# A helical minibinder on the loops of YjhB

The surface covered by the binder was a patch of loops and short strands, bordered by a helix, on the ADP-ribose pyrophosphatase YjhB, a NUDIX-family enzyme from Sporolactobacillus. It offered exposed hydrophobic side chains, backbone groups available for hydrogen bonding, and several charges. The binder was a helical protein of 67 residues.

Target sequence, possibly one domain of the protein: MGYVQDLRRKLGHDPVMLVGAVAIIHDGNGAVLLQKRKFPIGSWGLPGGLMELGESAEQTAIREVREETGLTVSGLQLFQVYSGTKTPSVADNGDQYYPVTIAYVTDTFEGKWKIDPEESETFEFRKQHELPKLILKNQRKIIDDYFNCQNKK

Starting binder sequence: PSRAIERLAELFDIDEEDAREYLREIGEKLSSADNPRKVFIRQMMRALGVSREEAEELWAEYLEYLQ

Folding the sequences together gives this model.
Amino acid sequence: MGYVQDLRRKLGHDPVMLVGAVAIIHDGNGAVLLQKRKFPIGSWGLPGGLMELGESAEQTAIREVREETGLTVSGLQLFQVYSGTKTPSVADNGDQYYPVTIAYVTDTFEGKWKIDPEESETFEFRKQHELPKLILKNQRKIIDDYFNCQNKK
Amino acid sequence: PSRAIERLAELFDIDEEDAREYLREIGEKLSSADNPRKVFIRQMMRALGVSREEAEELWAEYLEYLQ
Repeated sequence: MGYVQDLRRKLGHDPVMLVGAVAIIHDGNGAVLLQKRKFPIGSWGLPGGLMELGESAEQTAIREVREETGLTVSGLQLFQVYSGTKTPSVADNGDQYYPVTIAYVTDTFEGKWKIDPEESETFEFRKQHELPKLILKNQRKIIDDYFNCQNKK
Repeated sequence: PSRAIERLAELFDIDEEDAREYLREIGEKLSSADNPRKVFIRQMMRALGVSREEAEELWAEYLEYLQ
């Protein structure tokens, strides 16, 4: 039983603060790997998920990418930490949480695709001008920040 | 345009045609849901980062859009 599930068993659906990690995986040609999510329907975001007890945020990003895509990432560099949202996020089952999100960047990924159909419809590398229109609002900022940083270089 | 379309277009920073497509996609999911209102509210809160109160307003506007 995972940490988040155990915490929810004790607290129900009340808001909590949770720490998560996401990976900005880029192909070296200006494209970033985006997830088309099963929840919320029609929305895109970055691969990642919530920390378990005993994990570093880097380990969380690696584990979640592996679980969602089958890929193994390495060489993660800390990009930025995002926190302080005014409203809670909500999971498909109604659980509410205020995320602290740690974003990592890497261009190093290997392995064969094995997409988890329970969580993802598809994954696609997208350049800045090809970004899908319906990106999770709080992750849109992360993606925009990444491309803005690259454009300065 | 309906208030639902206008609000979603503004909140997602998309045009009205894309907002209509999004509502069509949501409607398909809602048609099979035991509690469409609850599903809709969770979709809006997660996707847009809006408050529950704002999501409830969007639900009311969505119902008007369906009429």

The structures and binding effects described here came from prediction, so they are presumably sensible estimates, but none was measured.

Three stretches of the target formed the site: R37 to S43, T87 to Y97, and K133 to Q139. The binder's first two helices lay by target L134 and I41, while its third helix reached target F39, P40 and V90. Each design was made from the parent, meaning the best sequence up to that point, and compared with it. Substitutions always refer to the binder.

## Helix 1 and the arginines of helix 3

F12A greatly reduced predicted binding. In the parent, F12 on helix 1 packed against target L134, whereas the alanine design could not be placed reliably on the target. An aromatic ring can cover an exposed leucine, and a single methyl group probably left too little hydrophobic surface to do so.

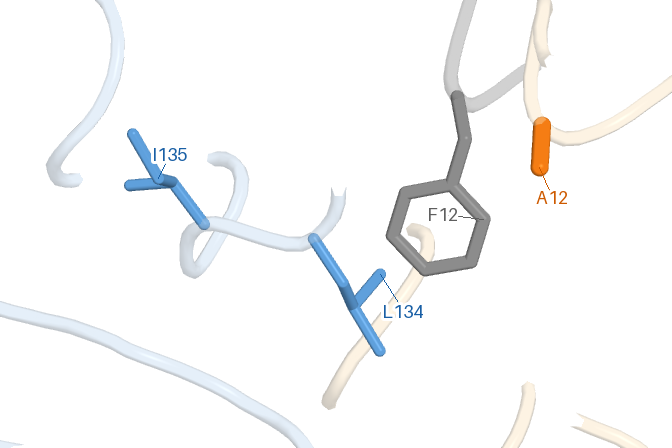
F12A near target L134 and I135, with the old side chain in gray, the new one in orange and target residues in blue. Only one of the repeated predictions is pictured each time, with dashes for its possible hydrogen bonds; the text counts only contacts that most of the models share.

The double substitution F12M/R46W was also predicted to bind far more weakly. Besides F12, it replaced helix 3 residue R46, which had lain against target F39, P40, V90 and L136, close to the like charge of target R37. No dependable binding arrangement emerged. Flexible methionine may have been a poor substitute for a ring, or rigid tryptophan a poor fit for the arginine's space, but their effects could not be separated.

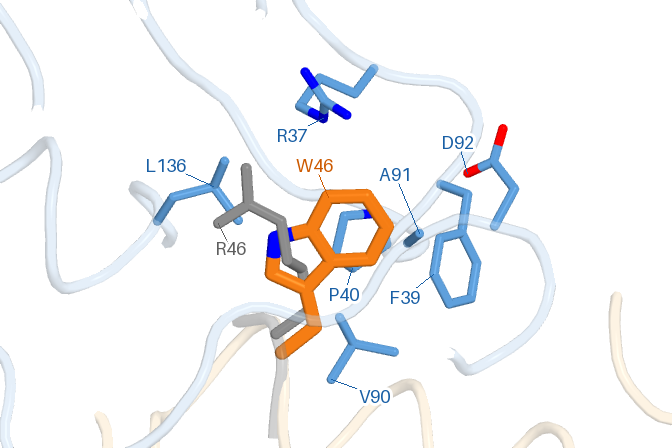
R46W among target R37, F39, P40, V90 and L136.

R42K kept a positive charge, yet predicted binding was sharply reduced. On helix 3, R42 had packed against target F39, V90, N93 and G94 and hydrogen-bonded to the backbone of target D92. With lysine, the binder's position became uncertain. Charge alone was evidently insufficient, which suggested a need for arginine's reach and its flat guanidinium group with several hydrogen-bond donors.

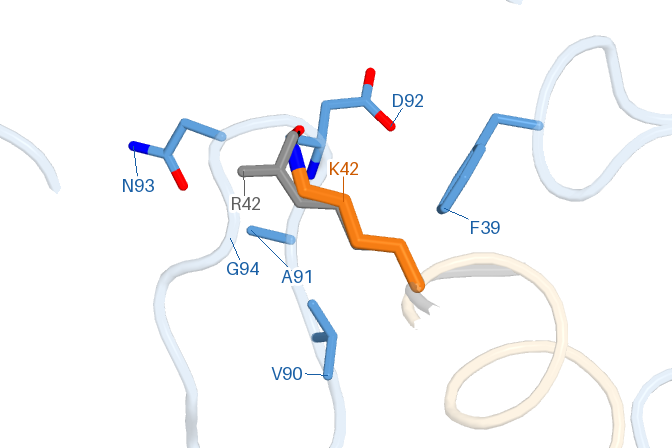
R42K beside target F39, V90, D92, N93 and G94.

## The end of helix 3

With L48Q, predicted binding was reduced. L48 had only grazed target K137, so the lack of a well-defined complex with glutamine was hard to explain from contacts. The leucine may have mattered mainly for the binder's own packing, where a polar amide would be less comfortable.

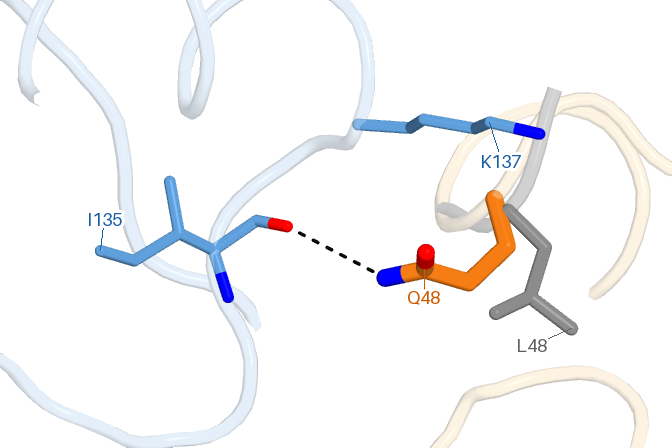
L48Q near target I135 and K137.

M45W/S51Q was predicted to bind much more weakly. M45 on helix 3 had lightly touched target P88 and V90, and S51 in the following loop had brushed target T87. Both replacements were larger, and the design found no convincing position on the target. Crowding was plausible, although neither substitution could be blamed individually.

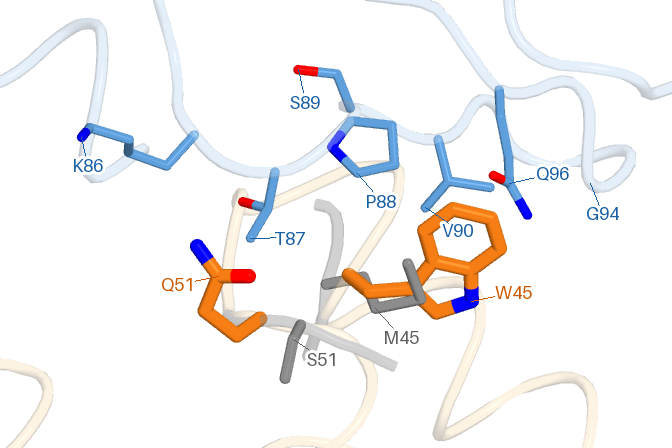
M45W/S51Q laid onto the parent's pose, near target T87, P88 and V90.

## Contacts with target L134, D92 and T87

Y22M caused a large reduction in predicted binding. From helix 2, Y22 had joined F12 in packing against target L134, and without it the complex was no longer reliably modelled. Methionine is hydrophobic too, so the broad, rigid face of the ring was probably what counted.

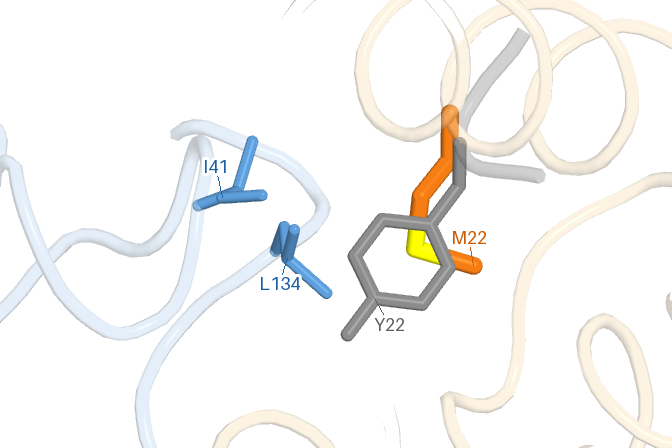
Y22M with target I41 and L134.

Predicted binding was likewise greatly reduced by R42E, which left the binder without a clear placement. Glutamate is shorter than arginine and cannot donate the hydrogen bond that R42 had made to the backbone of target D92. It might also have been repelled by that aspartate. Together with the lysine result, this pointed to a requirement for arginine's particular geometry.

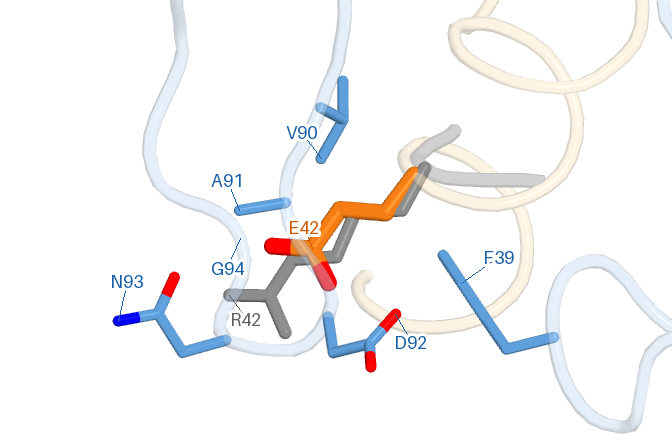
R42E facing target F39, V90, D92 and N93.

V50I left predicted binding essentially unchanged. Valine and isoleucine both made only glancing contact with target T87 from the loop after helix 3. The extra carbon apparently had room but found little to pack against. The substitution was not carried forward.

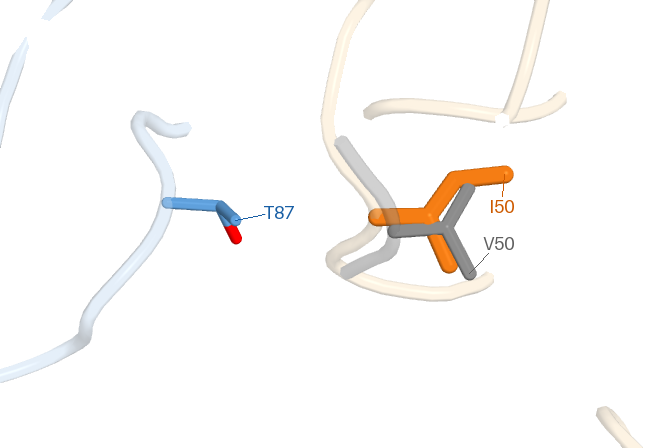
V50I next to target T87.

## Helix 3 against the target loop from F39 to I41

The Q43Y/R46Q design was predicted to bind far more weakly. Q43 had rested on target F39 and P40 while hydrogen-bonding to the backbone of target I41, and R46 had spanned target F39, P40, V90 and L136. The new pair gave no trustworthy complex. Tyrosine may have been too long for the backbone bond, or glutamine too short to replace the arginine's packing.

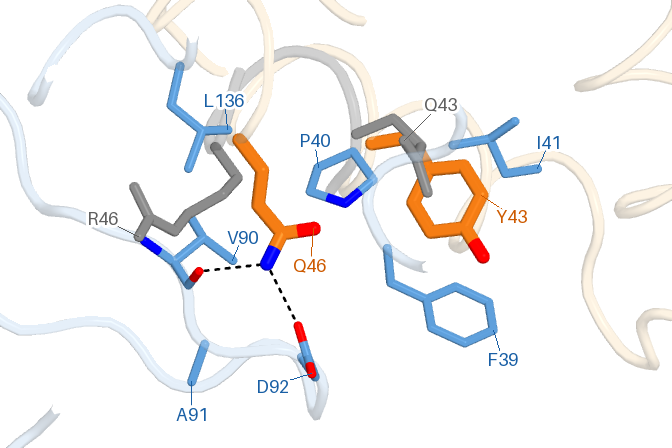
Q43Y/R46Q with target F39, P40, I41, V90 and L136.

A47I strongly reduced predicted binding. A47 had sat against target P40 and shared a backbone-to-backbone hydrogen bond with target K137, but the isoleucine design had no well-supported placement. Such a bond requires the two main chains to approach closely, and a larger, branched side chain probably held them apart.

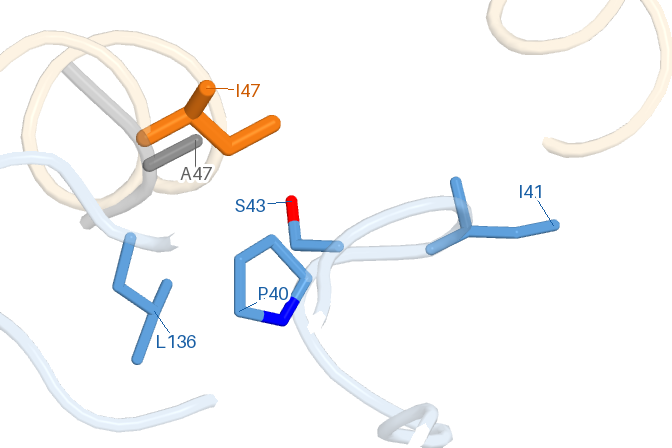
A47I laid onto the parent's pose, beside target P40, I41, S43 and L136.

With Q43H, predicted binding was improved. Histidine kept glutamine's contacts with target F39 and P40 and its hydrogen bond to the backbone of target I41, and it added packing against I41. Its compact ring seemed to suit a loop that offered both hydrophobic surface and a polar backbone. Elsewhere, binder R46 gained a hydrogen bond to target S89, while binder D18 and K29 lost their packing on target K133 and I41, respectively. This design became the parent.

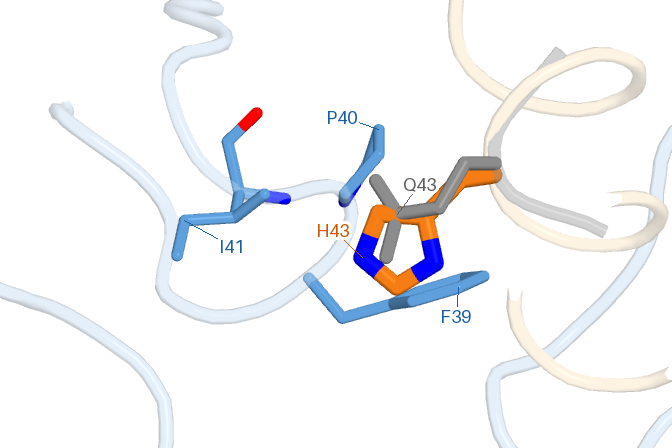
Q43H against target F39, P40 and I41.

## Helices 2 and 3 around target P40 and I41

R7A/I26V was predicted to bind much more weakly than the new parent. Position 7 on helix 1 had no persistent target contact before or after, and V26 on helix 2 still packed on target I41, as I26 had. The binder nevertheless shifted. Its E10 gained packing and a salt bridge with target K137, and its L11 met target L136, but its I14 left target K133 and L134, and its R42 lost target F39. The new contacts apparently did not compensate, and either substitution could have caused the movement.

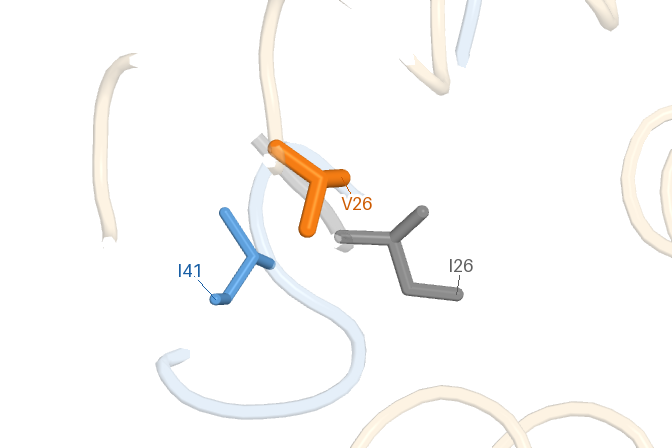
I26V beside target I41.

For R46I/L48A, predicted binding was heavily reduced, and the binder's position could not be established. Isoleucine could not reproduce the hydrogen bond from R46 to target S89, and it probably lacked the reach to cover target F39, P40, V90 and L136. Alanine also shortened L48, which had skimmed target K137. Both positions had been altered in earlier weakened designs, so both may have contributed.

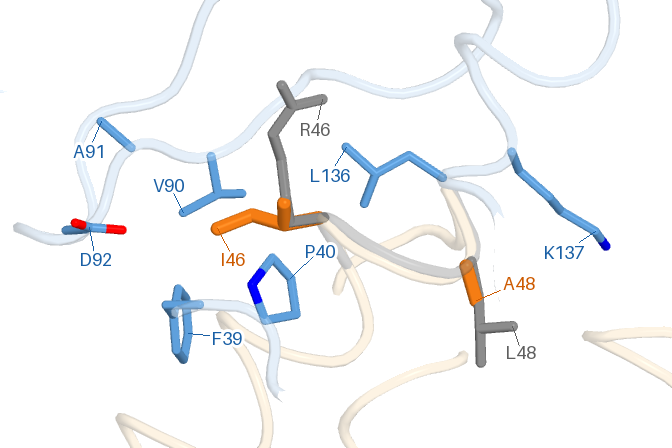
R46I/L48A with target F39, P40, V90, L136 and K137.

E25F/A47Y reduced predicted binding by a wide margin. In this parent, E25 on helix 2 made only marginal contact with target I41 and G42, while A47 lay tight against target P40. No credible complex was obtained with the two rings. Given the A47I result, crowding at position 47 was the likelier cause, and the effect of phenylalanine at position 25 remained unknown.

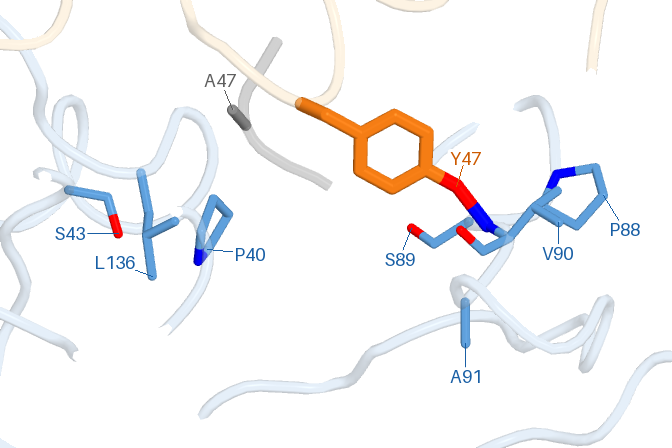
A47Y near target P40, S43, V90 and L136.

## Side chains facing target I41 and L134

K29E was predicted to bind far more weakly. The contacts did not explain this: glutamate packed on target I41, which the lysine had only brushed, and binder D18 regained its packing on target K133. Reversing the charge may have disturbed helix 2, for instance by repelling binder E25 one turn away. Extra contacts were no guarantee of a better prediction.

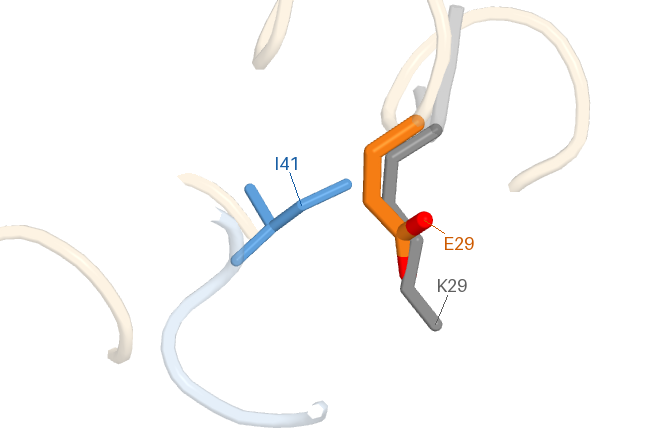
K29E next to target I41.

E25L/R37E was predicted to bind more tightly. Where E25 had scarcely reached target I41 and G42, leucine packed on I41, and binder K29 recovered its contact with the same residue. Binder position 37, on helix 3, had no lasting target contact as either arginine or glutamate. Pairing leucine with an exposed isoleucine was the most direct explanation, but R37E could have helped through overall charge or helix stability, and neither was tested alone. Both substitutions were carried forward with Q43H.

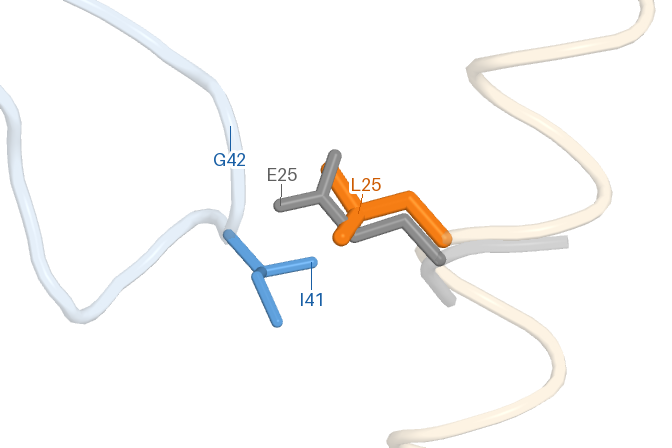
E25L with target I41 and G42.

F12E greatly reduced predicted binding relative to that parent. Glutamate still touched target L134, but neighbouring binder I14 lost its contact there. A carboxylate is a poor partner for leucine and, like alanine, it lacks the broad hydrophobic face that probably held this part of the interface together.

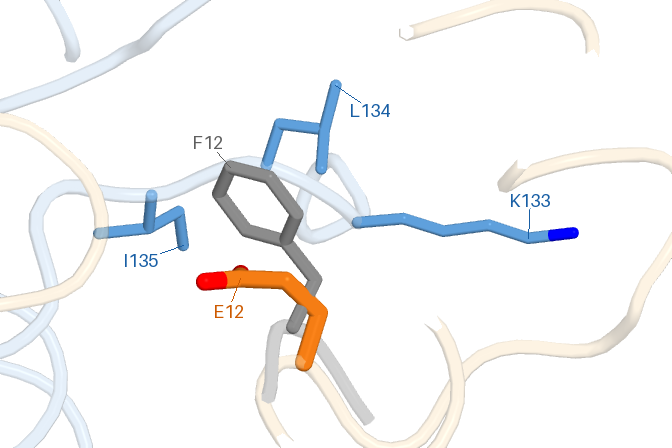
F12E near target K133, L134 and I135.

## The interface as a whole

The best design carried E25L/R37E/Q43H. It was predicted to bind much more tightly than the starting binder, and its interface was modelled with confidence.

Final binder sequence: PSRAIERLAELFDIDEEDAREYLRLIGEKLSSADNPEKVFIRHMMRALGVSREEAEELWAEYLEYLQ

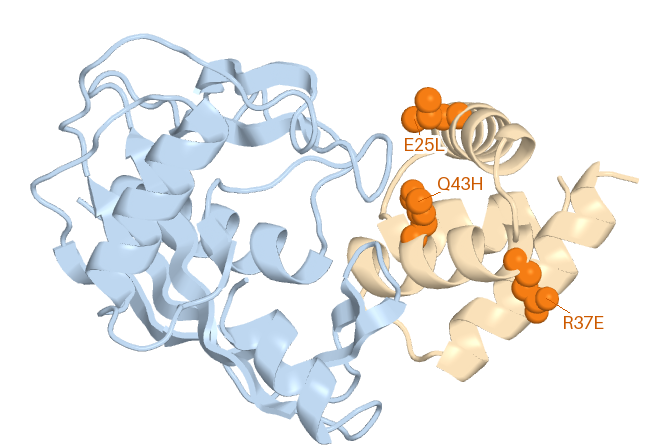
The whole final complex, with the target in pale blue, the binder in pale orange and the side chains that differ from the start as orange spheres.

The predictions favored an interface carried by helix 3. Binder R42 supplied a long hydrogen-bond donor reaching the backbone of target D92, and R46 spanned target F39, P40, V90 and L136, although R46 was only ever replaced alongside another residue. Position 43 favored histidine, a compact ring able both to pack on target I41 and to bond to its backbone. Position 47 favored a side chain as small as alanine, allowing close approach to target P40 and K137.

Beyond that helix, the predictions favored aromatic rings at binder positions 12 and 22 around target L134, supported by I14 and by a salt bridge from binder D18 to target K133. Beside target I41, they favored lysine over glutamate at binder position 29 and, with R37E present, leucine at position 25. The changes to avoid were losing either aromatic ring, replacing R42 even with lysine, adding bulk at position 47, making L48 polar, and placing an acid at position 12 or 29.